Interviewer: The target is a DUF6593 domain-containing protein: MPPRPTSPSSSRLTIPQPVYHISVSLNLNPFLPISYTTTIRHGGDAQGPFVGSFEMSLSQMRAIVTIGDITTRLSRILSSVNGSLRHWTWDCGNVHLRWDCRNVLDDGSPMCICYAHDSVSTQLASFVPPPINASPPLPAATLTVFPEGHDCFDHILISALIVERKRTLDY

The starting design is an 82-residue minibinder: MTKEEEEELLRKLLRERKDELKFDYYVNLIYGSEDDPNPDKYPLIFRISNKPDGKGGAFPERLQQPTLKEVWKRFEELVKQQ

Predicted structure:
């Protein structure tokens, strides 16, 4: 297979491949509450290397998170700051984060900022999900990871998705 | 109706169609560079969307499990397809 027949210009026209795939599946096990499992894998489809997952019941009474080789209850790793649904700490393994989602952009989207948990100012990432009350078609979400967050990217991605679920629950 | 009552009704209605309520999202790198001479000094920016090319506009059900309202809407769409 000769990649050379394509000119360098032609290769710039190929569609970029995703770096992660996120699959959300409904679980209807009759012995357990209805839940969803979100699975994150590298690559552009559901066959890539596993990164992590979380399963959350509709009632939020059961929530299990897996990242790499750590599997634990969400309540052991994610805690609300002062009961807020917009401010959280994440302590999982040796990764310690704080998500502050209390700021809101002009279109109603939260501007979620991820800090190192023990810092008031070291920003690791920002996450802008769609506005909670937006009508379809919804905008894409944007995740920005600053250099200080590069070493804990998988935790940042997974915790952002979980924090978003917490924000949108029952809406 | 309570959430528990809605959950039980939904379980009964969706037993045969759960695979039709799967969602796929894609994380595309849109800024930051494999070609950057100093990649540790610049942010990486990702778009998360329902299209593999990063040009999807929608989170029709957000990036996580749908709300109960969204599940009922999807169920109505599935019934209309019969």
């Amino acid at each position: 297979m000769p990649p050379r027949p394509t000119s360098p210009s032609s290769s710039r026209l190929t569609i970029p491949q995703p770096v992660y795939h996120i699959s959300v599946s409904l679980n209807l096990n009759p012995f357990l509450p209805i839940s969803y499992t979100t699975t994150i894998r590298h690559g552009g489809d559901a066959q890539g290397p596993f990164v992590g997952s979380f399963e959350m019941s509709l009632s939020q009474m059961r929530a299990i998170v897996t990242i790499g080789d750590i599997t634990t209850r969400l309540s052991r790793i994610l805690s609300s700051v002062n009961g807020s649904l917009r401010h959280w700490t994440w302590d999982c393994g040796n990764v310690h984060l704080r998500w502050d989602c209390r700021n809101v952009l002009d279109d109603g989207s939260p501007m979620c900022i991820c800090y190192a948990h023990d810092s008031v100012s070291t920003q690791l990432a920002s996450f802008v999900p769609p506005p909670i009350n937006a009508s379809p078609p919804l905008p894409a979400a944007t995740l920005t990871v600053f250099p200080e967050g590069h070493d804990c990217f998988d935790h940042i991605l997974i915790s952002a998705l979980i924090v978003e679920r917490k924000r949108t629950l029952d809406y | 109706m309570t959430k528990e009552e809605e959950e039980e009704l939904l379980r009964k209605l969706l037993r045969e169609r759960k695979d039709e309520l799967k969602f796929d999202y894609y994380v595309n790198l849109i800024y930051g560079s494999e070609d950057d001479p100093n990649p540790d000094k610049y942010p990486l920016i990702f778009r998360i969307s329902n299209k593999p090319d990063g040009k999807g506009g929608a989170f029709p059900e957000r990036l996580q499990q749908p709300t109960l309202k969204e599940v009922w809407k999807r169920f109505e769409e599935l019934v209309k397809q019969q």

How does it sit?

Designer: Every structure and binding effect here is predicted by computation rather than measured in a laboratory. The binder's first strand makes backbone hydrogen bonds along the target between V19 and V24, and its second between A141 and V145. Its first helix lies against target L26, L28 and I34, while its second reaches target Y36, L58 and R165.

Interviewer: What does the binder substitution L44->H do?

Designer: It ties with the start in silico. In the second strand, histidine keeps leucine's backbone hydrogen bond to target V145 and its contact with H150. The start remains the incumbent, the best design so far.

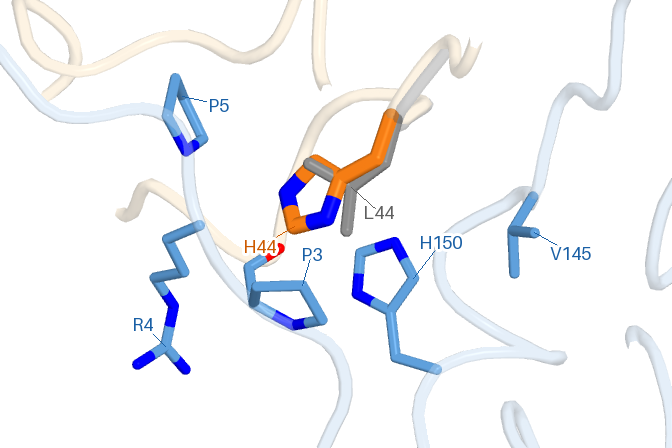
L44->H, with the old side chain gray, the new one orange, and target residues including V145 and H150 blue. The close-ups each come from a single predicted structure, whose polar contacts are dashed; a bond that most other predictions lack is treated as absent in the text.

Interviewer: And F23->L, in the first strand?

Designer: Predicted binding is about the same. Leucine loses the ring's packing against target V24 but retains the backbone hydrogen bond, which may matter more.

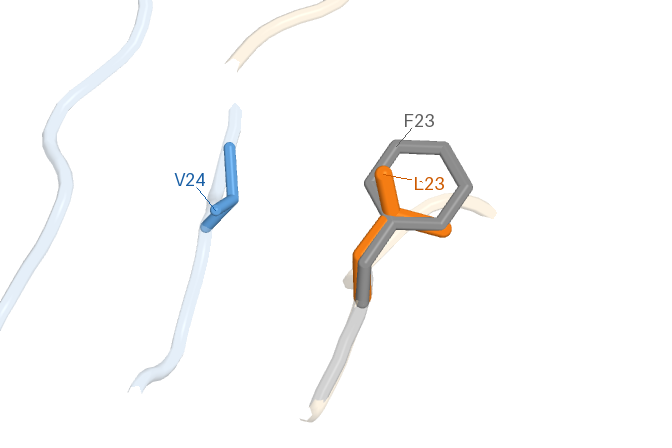
F23->L beside target V24.

Interviewer: What about R62->V, in the second helix?

Designer: The score shows no real difference. Arginine lies against target I132 and hydrogen-bonds to its backbone, whereas valine only grazes target Y36. Other contacts rearrange, perhaps compensating.

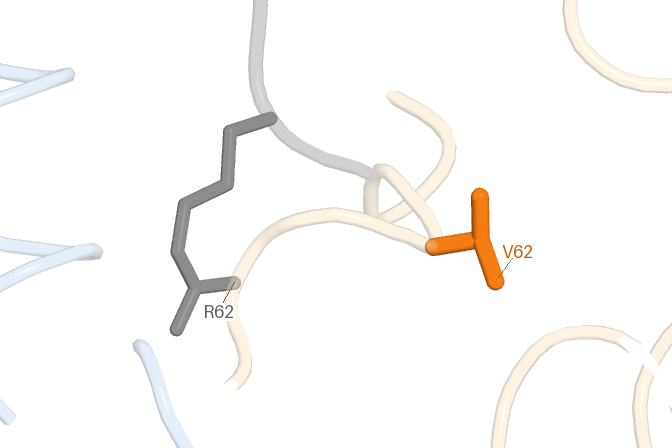
R62->V, with the old binder superimposed on the new pose.

Interviewer: How does D24->M fare?

Designer: It matches the incumbent in silico. This first-strand position gives up a hydrogen bond to target H21, and the longer, nonpolar methionine rests against H21 and S23, apparently an even trade.

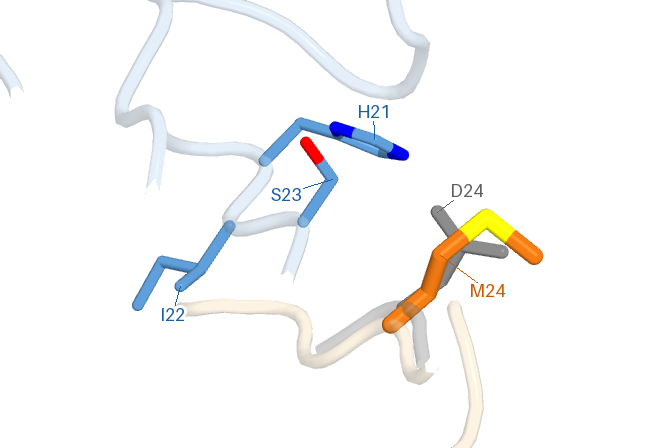
D24->M with target H21, I22 and S23.

Interviewer: What happens with G57->R?

Designer: There is neither a predicted gain nor a loss. The loop glycine skims target L138, P139 and A140, while arginine reaches P137. Elsewhere, binder Q65 gains a hydrogen bond and E7 loses one.

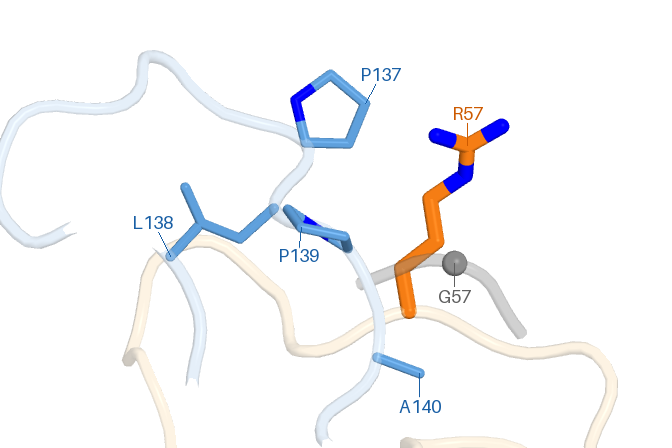
G57->R near target P137, L138, P139 and A140.

Interviewer: And D24->N?

Designer: The variant is level by the score. Asparagine preserves the hydrogen bond to target H21 without the packing. Together with methionine, this suggests the negative charge is dispensable.

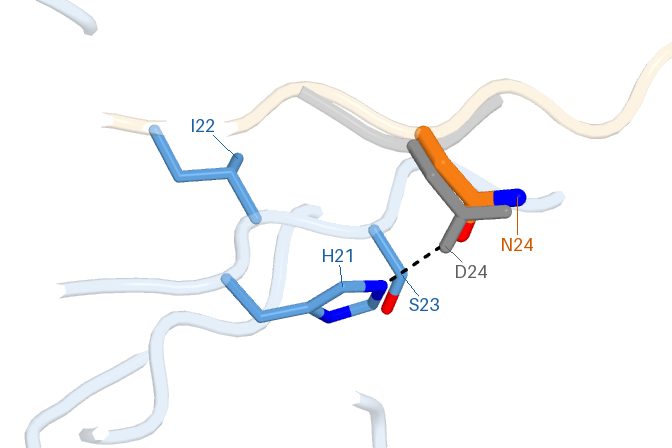
D24->N with target H21, I22 and S23.

Interviewer: What about I45->L?

Designer: Computed binding hardly changes. In the second strand, isoleucine sits against target T144 and leucine merely brushes it, so that contact seems to contribute little.

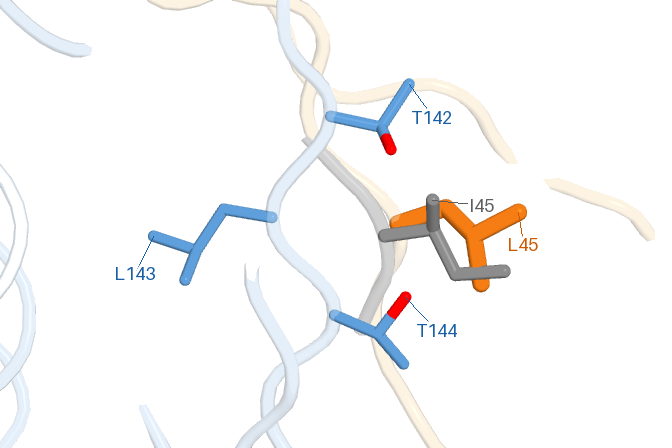
I45->L alongside target T142, L143 and T144.

Interviewer: How does E7->N + R11->K + D40->T + Q65->Y compare?

Designer: It is comparable in silico, so the start stays. In the first helix, N7 and K11 lose the hydrogen bonds to the target backbone at I34 and L32, with K11 settling against target P30. Binder loop position 40 remains peripheral. Binder position 65 exchanges target Y36 and R165 for T168 and L169. Gains and losses may cancel.

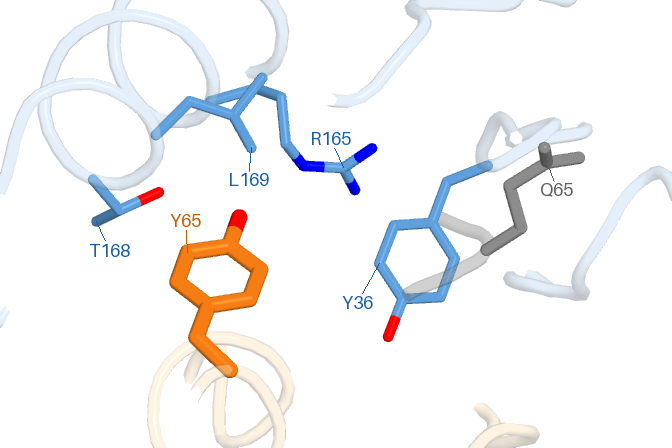
Q65->Y with target Y36, R165, T168 and L169, the old binder superimposed on the new pose.

Interviewer: What does E6->R do?

Designer: It outperforms the start in silico and becomes the incumbent. Neither side chain holds a steady target contact from this first-helix position, so direct contacts don't explain it. Binder L14, R15 and L21 gain packing on target I34, L28 and L26 respectively, while some other contacts lapse. The charge reversal might alter how the helix settles.

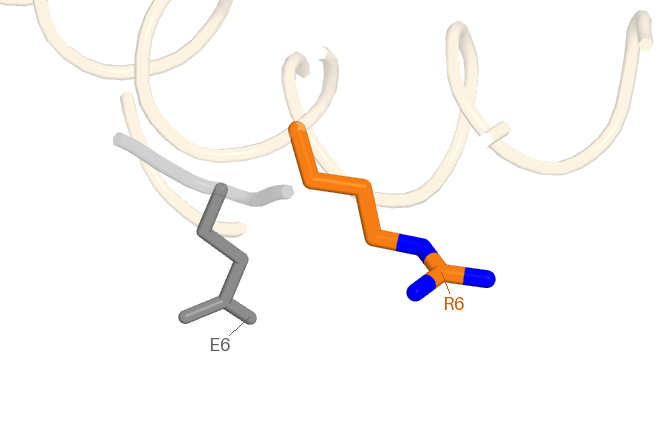
E6->R, with the old binder superimposed on the new pose.

Interviewer: With R6 carried forward, what about L44->H?

Designer: Again, predicted binding is essentially unchanged, and the incumbent stays. Both residues hydrogen-bond to target V145 through the backbone and touch H150.

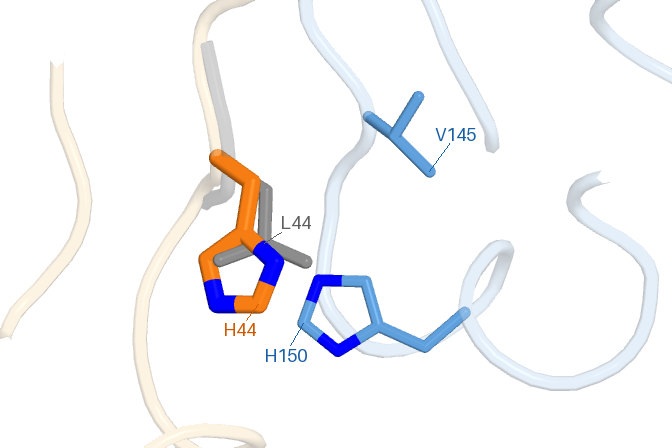
L44->H beside target V145 and H150.

Interviewer: And Y31->Q + P39->F + L44->H + Q65->Y?

Designer: That is a predicted gain, and all four substitutions join the incumbent. In the second helix, Q65 was only brushing target T168 and L169. Tyrosine packs against both, plus target Y36 and L58, and hydrogen-bonds to R165. A ring bearing a hydroxyl suits such a partly nonpolar patch. Binder position 31 still has no steady target contact, 39 only grazes target H150, and 44 keeps its contacts. Y65 is a plausible contributor, but no variant isolates it, and it also appears in the earlier combination that ties.

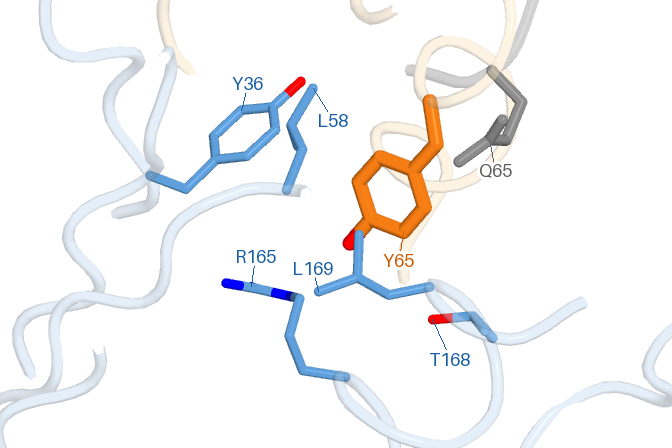
Q65->Y among target Y36, L58, R165, T168 and L169.

Interviewer: How does K22->L + Y42->M + I45->T + L68->I fare?

Designer: It is inferior by the score, so it is dropped. In the strands, L22 gains packing on target S25 and T45 a hydrogen bond to target T144. Loop residue M42 keeps the backbone hydrogen bond to target H150. In the second helix, I68 retains target L58 but trades L26 and Y36 for I34. The pose shifts, and binder K3 and R6 lose their hold on the target's P30 and F31 patch. Isoleucine branches closer to the backbone and may fit this helix less well, though any of the four could be responsible.

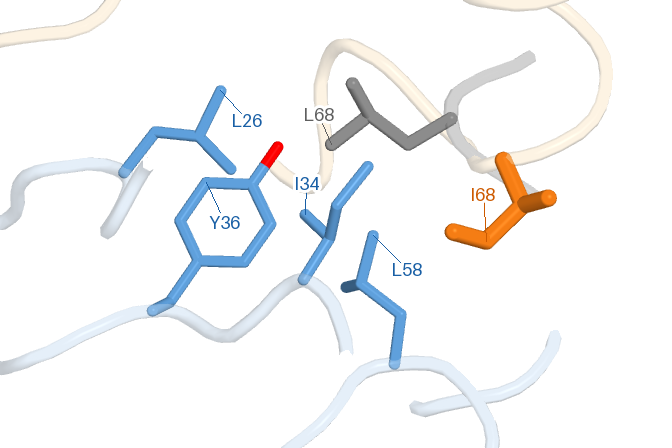
L68->I with target L26, I34, Y36 and L58.

Interviewer: What about R6->E + E34->D + L63->Q + W72->F?

Designer: It is predicted to impair binding, and the incumbent stays. Binder R6 now rests on target P30 and F31, contacts that glutamate loses. In the second helix, W72 covers target L32, P33 and I34, whereas the smaller phenylalanine just skims L58. Binder position 63 keeps target P136, and binder position 34 has no steady contact either way. Uncovering that nonpolar target loop is a likely cause, consistent with the earlier E6->R result, but the effects aren't separated.

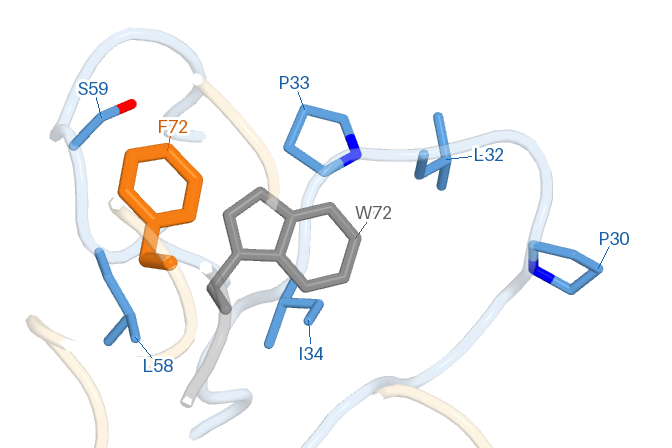
W72->F with target residues including L32, P33, I34 and L58.

Interviewer: And Q31->G?

Designer: This variant underperforms in silico and is set aside. Neither residue steadily touches the target. Glycine is flexible and generally a poor strand former, so it may loosen the binder's first strand. The first helix also changes contacts, with K3 and R6 leaving the target's P30 and F31 patch.

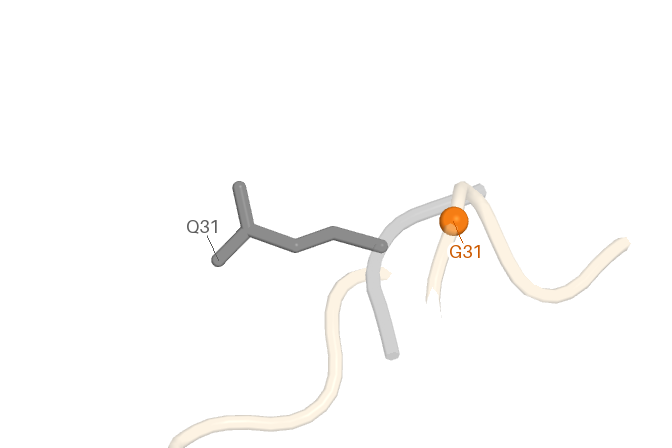
A close view of Q31->G in the binder.

Interviewer: What happens with K22->T + S33->Y + F39->Q + I45->F?

Designer: The result is a predicted loss. Binder T22 and F45 gain packing on target S25 and T144 respectively, while binder loop positions 33 and 39 make little or no target contact before or after. Binder R11 gains hydrogen bonds to the target backbone, but K3 and R6 again leave the P30 and F31 patch. That may outweigh the additions, though no single substitution can be blamed.

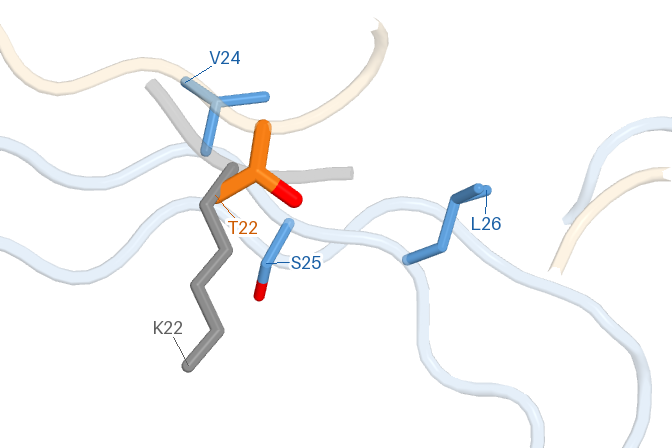
K22->T beside target V24, S25 and L26.

Interviewer: Which design is best overall?

Designer: The incumbent, carrying E6->R + Y31->Q + P39->F + L44->H + Q65->Y, is far superior to the start by the score, with a confidently predicted interface. Its sequence is: MTKEEREELLRKLLRERKDELKFDYYVNLIQGSEDDPNFDKYPHIFRISNKPDGKGGAFPERLQYPTLKEVWKRFEELVKQQ

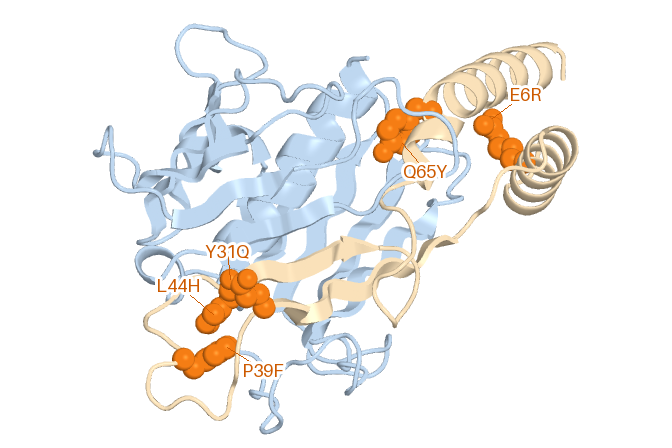
The final complex, with the target pale blue, the binder pale orange, and side chains that differ from the start as orange spheres.

Interviewer: What does this target want from a binder?

Designer: The predictions favor backbone pairing with both target strands, supported by nonpolar side chains: binder Y25 and V27 on target I22, and binder F46 on target V19, L143, V145 and F153. Those positions are never varied, so their importance is inferred from contacts. Binder positions 23, 24, 44 and 45 tolerate the single substitutions tried.

In the helices, the favored design has arginine at 6 against target P30 and F31, tyrosine at 65 and leucine at 68 against target Y36 and L58, and tryptophan at 72 across target L32, P33 and I34. Only the arginine's predicted benefit is isolated. The predictions argue against glycine at binder position 31 and, more tentatively, against shrinking W72 or making changes that draw the first helix off the target's P30 and F31 patch.